Engineer: The target is a Rap1a immunity protein domain-containing protein from Novosphingobium: MIVPVLAAALALTGLPKADEDDLRCLAYLSVATGKVQGDQRRKAEAGALYYLGRIESRSPQLDIGAQLEAILHAPGYGPETYQEDKARCHIQMDPLAARFEQWRGRYEGGK

The starting nanobody is: ELQLVESGGGLVQAGGSLTVSCAASGFSSSSPFMHWSRQAPGKERELVATIIGSRFIDYADTVKGRFTISRDNAKNTLYLQMNSLKPEDTAMYYCARDKGVFLAEYYWGQGTQVTVSG

A model of the two together, with the target as the first chain:
């Protein structure tokens, strides 16, 4: 029998906290890319690449796909955890996105 | 061989109920991302219901309150319970499974026909 929410959480505690945090952000973004279109989808995909790069740089042997499936299938994963991860992850992403928009403005001459 | 096989379609009277199923075989794991779509003659395919994991569920407004998506990961099977059926629900119903996270590509079944007569 597969153990409920606690077992999924315990499986994640075997990773460095930075990997756990980044994997949760990647899970959030995997859901978000399915829910949005156009520019919002492109931003979500860019965010996903950011976290993928962080995890692969730190833990190149980690099976990210298996970890994402485990997170998304966990009985405790739902709208509540999605909203918590969204809030936390955007603290990191929003300043980065703002920097890229400033760089874009310089090259377009309109800013 | 990777397969999604829908079943349970048929002819049903308006106001009736029907459950369609989708059996997945040949996949090494159960995808967290699955959905039902439908296509009526002469119309574009439309998303009906999505499920992510076990608790993250969305419905198209046209079916909300009448349809219920669910899954049994042990059987690798996706379900759509359809209640209070209307003639407008007549369509070929397709199950879809994500090919990979962020790939924006899906495996599709061949569909099962649901026909609702007044």

Analyst: All structures and binding outcomes here are predicted, not measured.

Engineer: The first step changes binder Pro32 to Asn, Phe33 to Leu, Ile52 to Tyr and Phe102 to Tyr. On the target, Pro32 touches Glu69, Leu72 and His73; Phe33 touches Ser30, Val31 and Leu72; Ile52 meets Val31; and Phe102 covers a patch around Leu26 and Ala48. Do these edits improve recognition?

Analyst: No, predicted recognition worsens greatly, and no reliable pose emerges. Disturbing so much nonpolar packing at once may be responsible. The starting design remains the baseline.

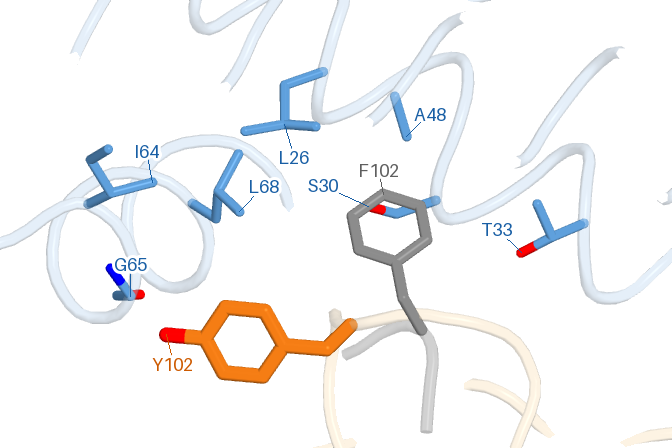
Binder Phe102 to Tyr near target Leu26, Thr33 and Ala48, with the old side chain gray, the new one orange and target residues blue. Only one of the repeated predictions is pictured each time, with dashes for its possible hydrogen bonds; the text goes by what most predictions agree on, which may be fewer bonds.

Engineer: Next are binder Ser30 to Asp, Phe33 to Trp, Val101 to Ile and Phe102 to Ile. The serine's backbone hydrogen-bonds to target His73, and the others all touch target Ser30. Is the interaction likely to be reinforced?

Analyst: No, likely left about as is, so the baseline stays. Trp33 reaches target Gly34, both isoleucines meet target Leu68, and Asp30 keeps the backbone bond. Binder Ser29 loses its hydrogen bond to target Glu69, so gains and losses may cancel.

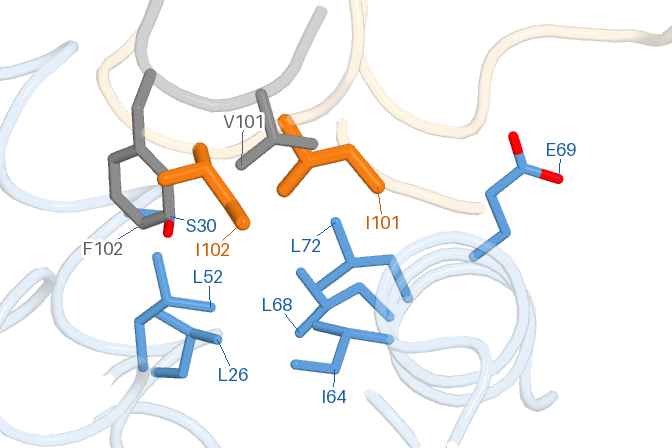
Binder Phe102 to Ile and Val101 to Ile, with target Leu26, Leu68 and Leu72.

Engineer: Take binder Ser30 to Gln and Ser31 to Thr, in CDR1. The first bonds to target His73, while the second only grazes it. Is it true that binding would be unaffected?

Analyst: No, predicted binding drops. Both new residues merely brush the target, and the backbone bond to its His73 disappears, which plausibly explains the loss.

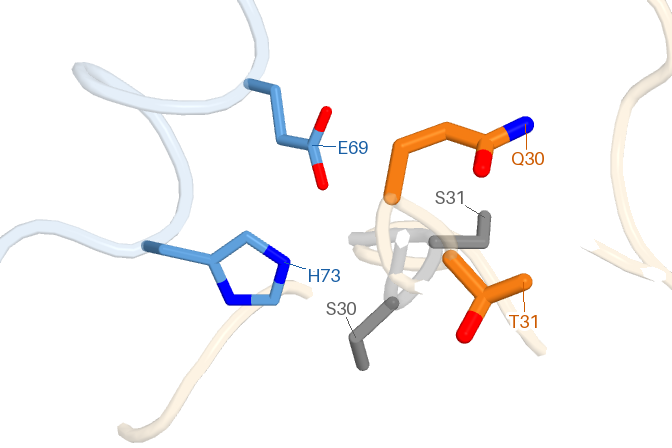
Binder Ser30 to Gln and Ser31 to Thr, with target Glu69 and His73.

Engineer: Suppose binder Ser31 to His and Gly53 to Thr were present. Both old residues skim target His73, and Gly53 also skims target Leu72. Would this be a poorer binder?

Analyst: Yes, a poorer one is predicted. Thr53 rests against target Leu72, but the pose shifts. CDR2 gains backbone contacts while CDR1 loses contacts with target Glu69 and His73. There may be little room for a side chain at binder position 53.

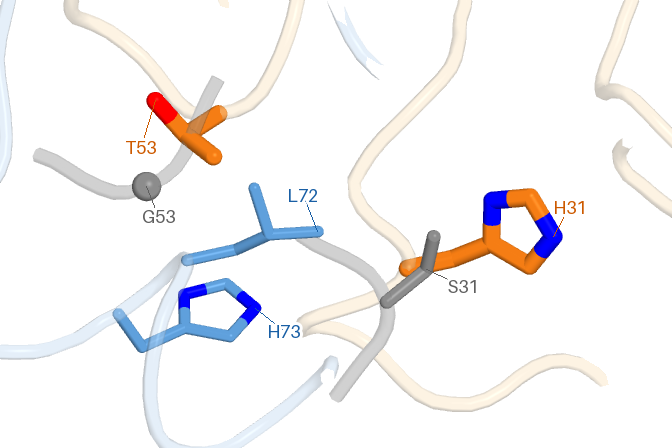
Binder Gly53 to Thr and Ser31 to His, with target Leu72 and His73.

Engineer: Now binder Ser54 to Arg, Asp58 to Glu, Val101 to Ile and Tyr106 to Phe. Asp58 forms a salt bridge with target Lys35, Val101 touches target Ser30, and the others have no steady contact. Briefly: these edits and binding?

Analyst: They improve predicted binding, and all four enter the baseline. Arg54 hydrogen-bonds to the backbone of target His73 and lies against target Pro75. Glu58 keeps the salt bridge, Ile101 reaches target Leu68, and Phe106 stays unengaged. The longer reach at 54 and 101 probably helps, though neither edit is isolated.

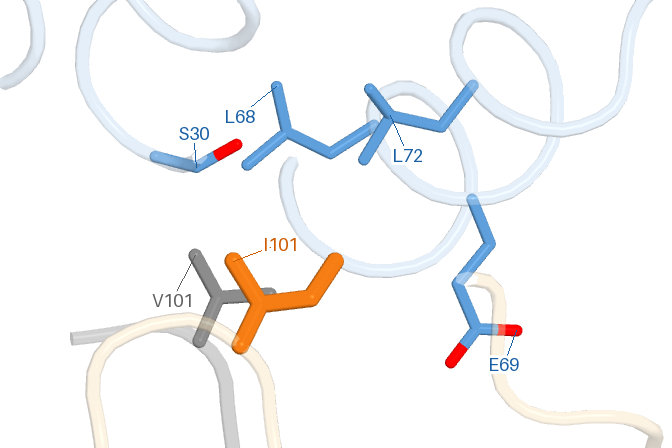
Binder Val101 to Ile, with target Ser30, Leu68 and Leu72.

Engineer: Consider binder Phe56 to Leu and Ala104 to Val. Phe56 sits against target Val31, Gly78, Pro79 and Tyr82, and Ala104 grazes target Arg41. Does this pair improve recognition?

Analyst: No, modelled recognition worsens sharply. Leu56 keeps those partners except Gly78, and Val104 still only grazes the target. Binder Phe102 slips from target Leu29 and Ser30, but these modest changes don't explain so large a drop.

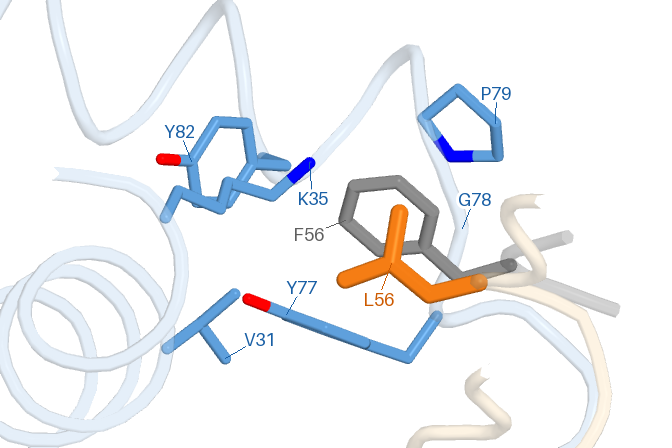
Binder Phe56 to Leu, with target Val31, Pro79 and Tyr82.

Engineer: Pair binder Phe56 to Leu with Phe102 to Ile instead. Phe102, in CDR3, covers target Leu26, Leu29, Ser30, Thr33 and Ala48. Is the interaction likely to be reinforced?

Analyst: Yes, likely reinforced, and both edits join the baseline. Leu56 rests on target Gly78, Pro79 and Tyr82, while Ile102 moves to target Leu68. Binder Ile101 gains target Leu72, and binder Leu103 gains target Glu45, suggesting that CDR3 settles better against the helices. Leucine at 56 evidently can be accommodated, depending on the accompanying edit.

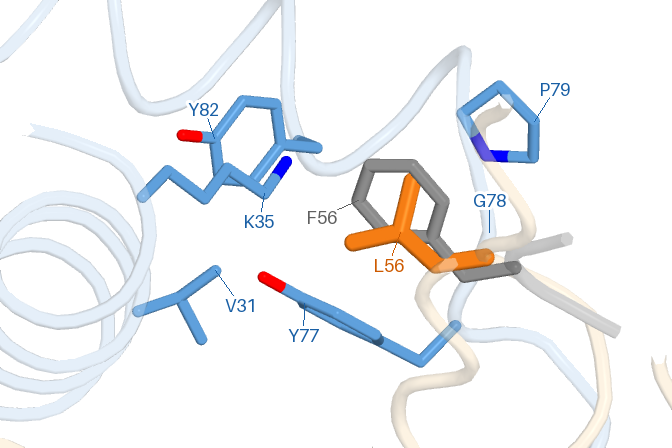
Binder Phe56 to Leu, with target Gly78, Pro79 and Tyr82.

Engineer: Next come binder Ser31 to Tyr, Gly53 to Pro, Arg55 to Gln and Ile101 to Leu. The first two skim target His73. Arg55 bonds to target Gly76's backbone and pairs with target Glu80, while Ile101 touches target Leu68 and Leu72. Is it true that binding would be unaffected?

Analyst: No, predicted binding drops steeply, with no dependable pose. Glutamine cannot form the salt bridge, and proline may distort CDR2, but the causes can't be separated.

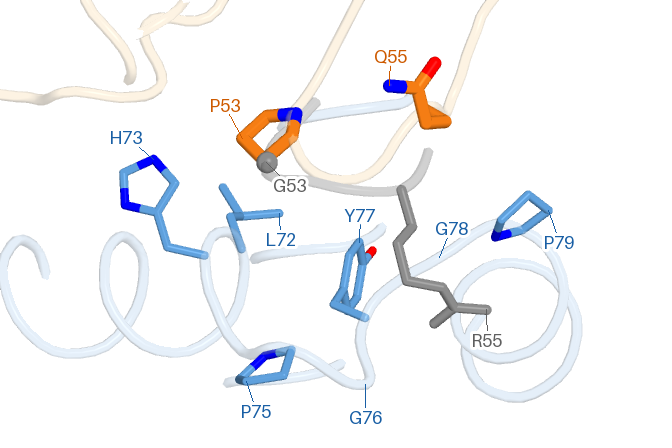
Binder Arg55 to Gln and Gly53 to Pro, with target His73, Gly76 and Gly78.

Engineer: Suppose the binder carried Phe33 to Ile and Phe106 to Thr. Both rings now lie against target Gly34, and Phe33 also meets target Val31. Would it be a poorer binder?

Analyst: Yes, a far poorer one by prediction. Ile33 touches target Leu72 instead, Thr106 has no lasting contact, and binder Ala104 loses its backbone bond to target Thr33. Glycine leaves an exposed spot on a helix, which large rings may cover better than small branched side chains.

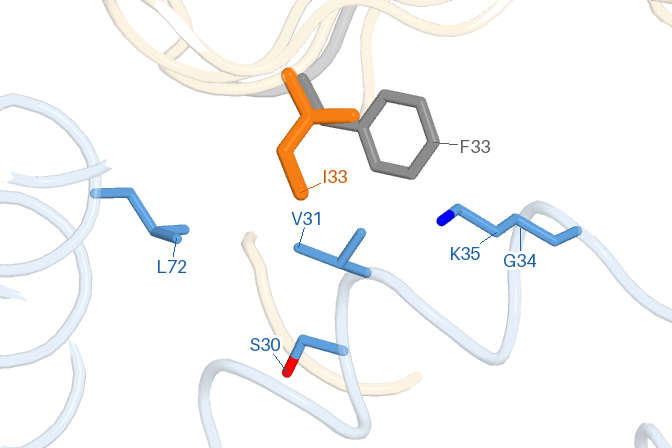
Binder Phe33 to Ile, with target Val31, Gly34 and Leu72.

Engineer: Now binder Ser29 to Phe and Ser30 to Asp. Ser29 currently has no steady partner, and its neighbour keeps the backbone bond to target His73. Briefly: this pair and binding?

Analyst: It severely impairs predicted binding, leaving no trustworthy pose. Aspartate might be repelled by target Glu69, but it was tolerated among the second step's edits, so the phenylalanine or the changed surroundings may matter.

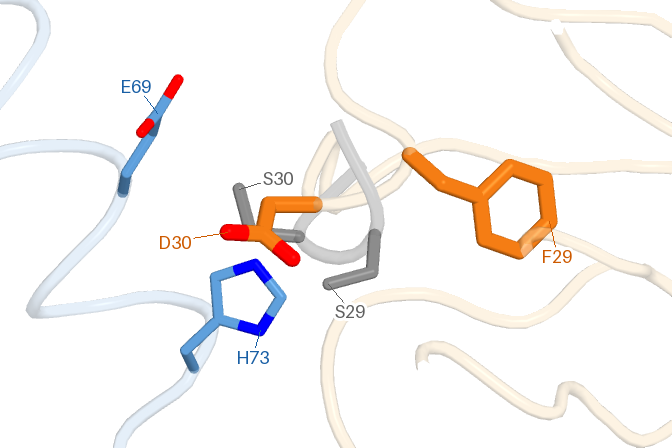
Binder Ser30 to Asp and Ser29 to Phe, with target Glu69 and His73.

Engineer: What about binder Ser30 to Leu and Leu103 to Phe? The old residues contact target His73 and Glu45, respectively. Do these edits confer improved recognition?

Analyst: No, computed recognition is much worse. Leu30 retains the backbone bond, but Phe103 finds no stable partner. Binder Ile101 lets go of target Leu72, and binder Ala104 of target Thr33, so the bulkier ring may unseat CDR3.

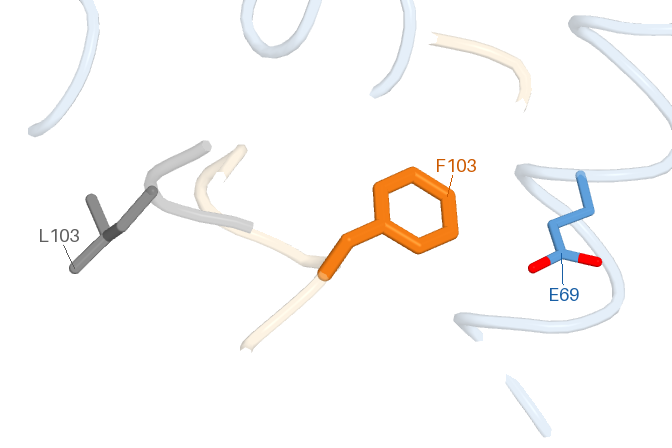
Binder Leu103 to Phe, with target Glu69 drawn and the old binder laid onto the new pose.

Engineer: Take binder Ile52 to Arg and Ile101 to Glu. Ile52 touches target Val31 and Leu72, and Ile101 touches target Leu68 and Leu72. Is the interaction likely to be reinforced?

Analyst: No, likely badly undermined, and no convincing pose is predicted. Both edits put charge against a nonpolar surface, where shedding water is probably too costly.

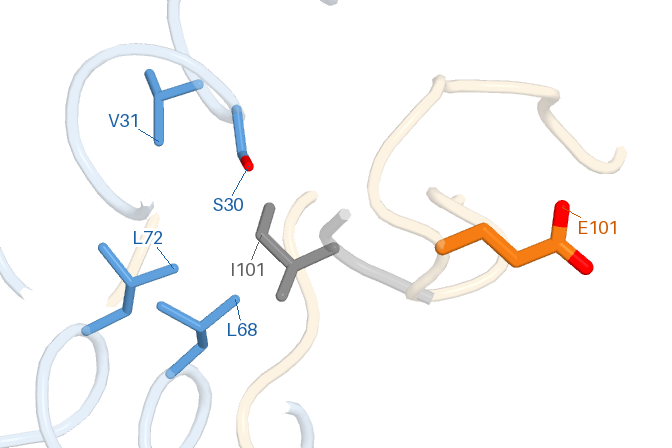
Binder Ile101 to Glu near target Leu68 and Leu72, with the variant laid onto the earlier design's pose.

Engineer: Then binder Leu56 to Lys and Phe106 to Arg. Leu56 meets target Gly78, Pro79 and Tyr82, and Phe106 covers target Gly34. Is it true that binding would be unaffected?

Analyst: No, binding is expected to fall greatly, and the pose is uncertain. Charges again replace nonpolar contacts, and nearby target Lys35 might repel them.

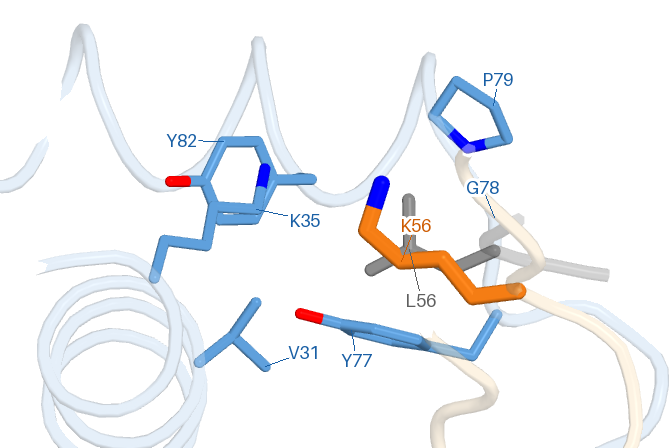
Binder Leu56 to Lys, with target Lys35, Pro79 and Tyr82.

Engineer: Suppose binder Glu58 to Asp and Ile102 to Gln were present. Glu58 pairs with target Lys35, and Ile102 leans on target Leu68. Would the binder be poorer?

Analyst: Yes, much poorer in the prediction. Asp58 preserves the salt bridge, but Gln102 leaves target Leu68 and only brushes target Ser30 and Ala48. Binder Ile101 also loses target Leu72. Weakened nonpolar packing in CDR3 seems the likelier cause.

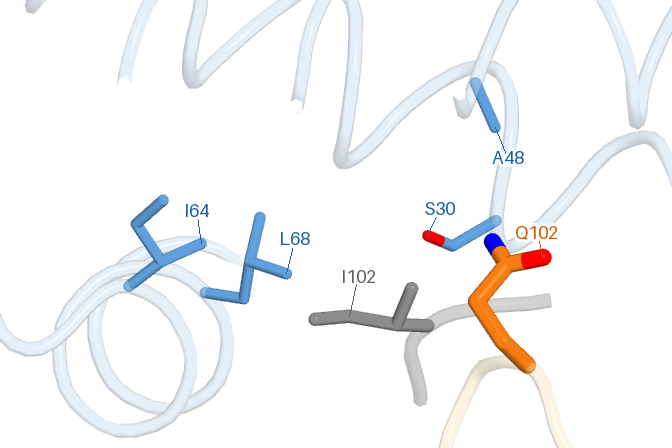
Binder Ile102 to Gln, with target Ser30, Ala48 and Leu68.

Engineer: Now binder Ser28 to Thr and Ser29 to Tyr, in CDR1. Neither serine holds a steady contact. Briefly: these edits and binding?

Analyst: They improve modelled binding, and both pass into the baseline. Tyr29 lies against target Glu69, and binder Ser30 gains hydrogen bonds to target Glu69 and His73. Thr28 stays unengaged. The tyrosine may steady the loop, though a contribution from Thr28 can't be excluded.

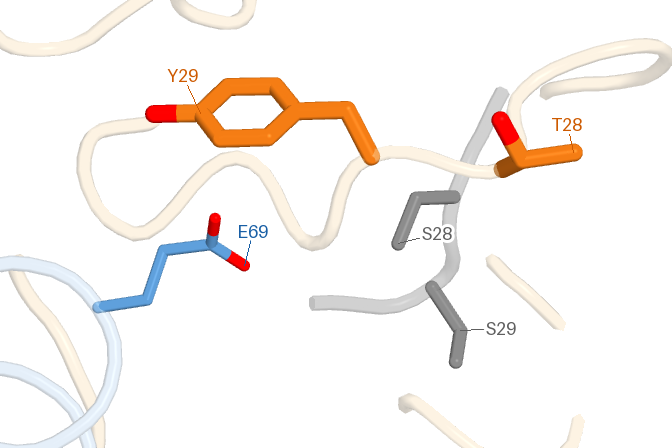
Binder Ser29 to Tyr and Ser28 to Thr near target Glu69, with the old binder laid onto the new pose.

Engineer: Consider binder Tyr29 to Lys and Arg54 to Phe. Tyr29 rests on target Glu69, and Arg54 on target Pro75. Does this pair improve recognition?

Analyst: No, predicted recognition worsens. Lys29 forms a salt bridge with target Glu69, and Phe54 meets target His73, but binder Ser30 and Pro32 both lose that glutamate. The new charge pair may not repay the lost packing and hydrogen bonding.

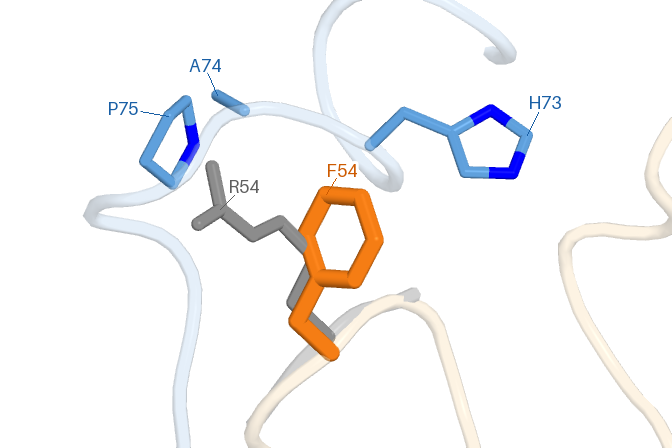
Binder Arg54 to Phe, with target His73, Ala74 and Pro75.

Engineer: Take binder Tyr29 to Asp and Pro32 to Gln. Both old residues touch target Glu69, and Pro32 also meets target Leu72 and His73. Is the interaction likely to be reinforced?

Analyst: No, likely undermined. Asp29 makes no lasting contact, perhaps repelled by target Glu69. Gln32 keeps the proline's partners except target His73, with which binder Ser30 also loses contacts. A new backbone bond from binder Ser31 to that histidine apparently doesn't compensate.

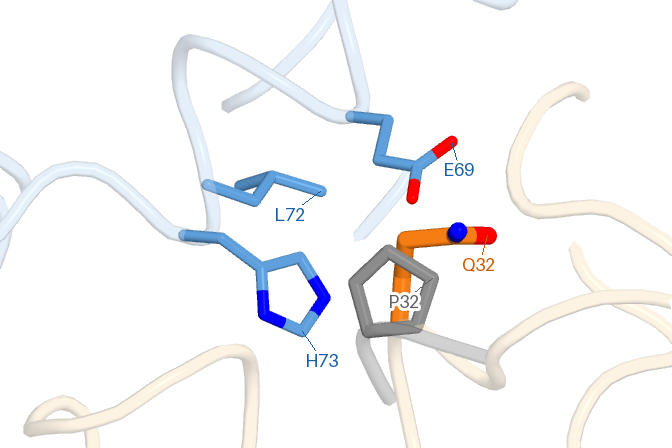
Binder Pro32 to Gln, with target Glu69, Leu72 and His73.

Engineer: Which design comes out best overall?

Analyst: The baseline carrying Ser28 to Thr, Ser29 to Tyr, Ser54 to Arg, Phe56 to Leu, Asp58 to Glu, Val101 to Ile, Phe102 to Ile and Tyr106 to Phe. It is predicted to bind far better than the start, with a confidently modelled interface.

Its sequence is: ELQLVESGGGLVQAGGSLTVSCAASGFTYSSPFMHWSRQAPGKERELVATIIGRRLIEYADTVKGRFTISRDNAKNTLYLQMNSLKPEDTAMYYCARDKGIILAEFYWGQGTQVTVSG

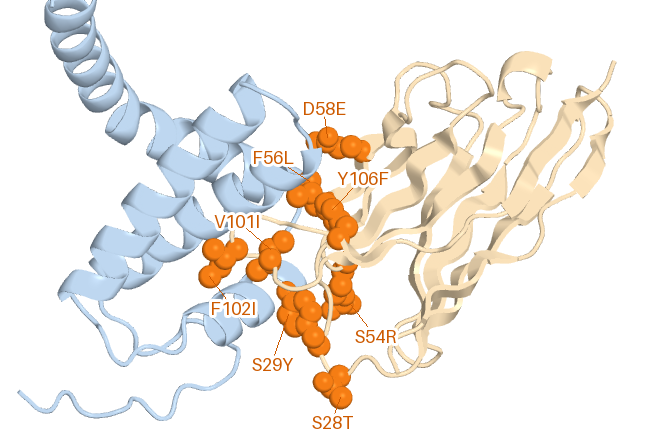
The whole final complex, with the target pale blue, the binder pale orange and side chains that differ from the start as orange spheres.

Engineer: What does this target want from a binder?

Analyst: The predictions favor a nonpolar core. Binder Ile52, Ile101 and Ile102 cover target Val31, Leu68 and Leu72, aromatic rings at binder 33 and 106 cover target Gly34, and binder Leu56 meets target Pro79 and Tyr82. Binder Leu103 and Ala104 add backbone bonds to target Arg41, with Ala104 also holding target Thr33.

Around that core, they favor binder Tyr29, Ser30 and Pro32 against target Glu69 and His73, and binder Arg54 against target Pro75. Salt bridges join binder Arg55 to target Glu80 and an acidic binder 58 to target Lys35.

Since the edits came in groups, individual preferences are inferences. Still, the predictions argue against charged or polar replacements in the core, extra bulk at binder 53, 103 or 104, and trading the tyrosine at binder 29 for a charge.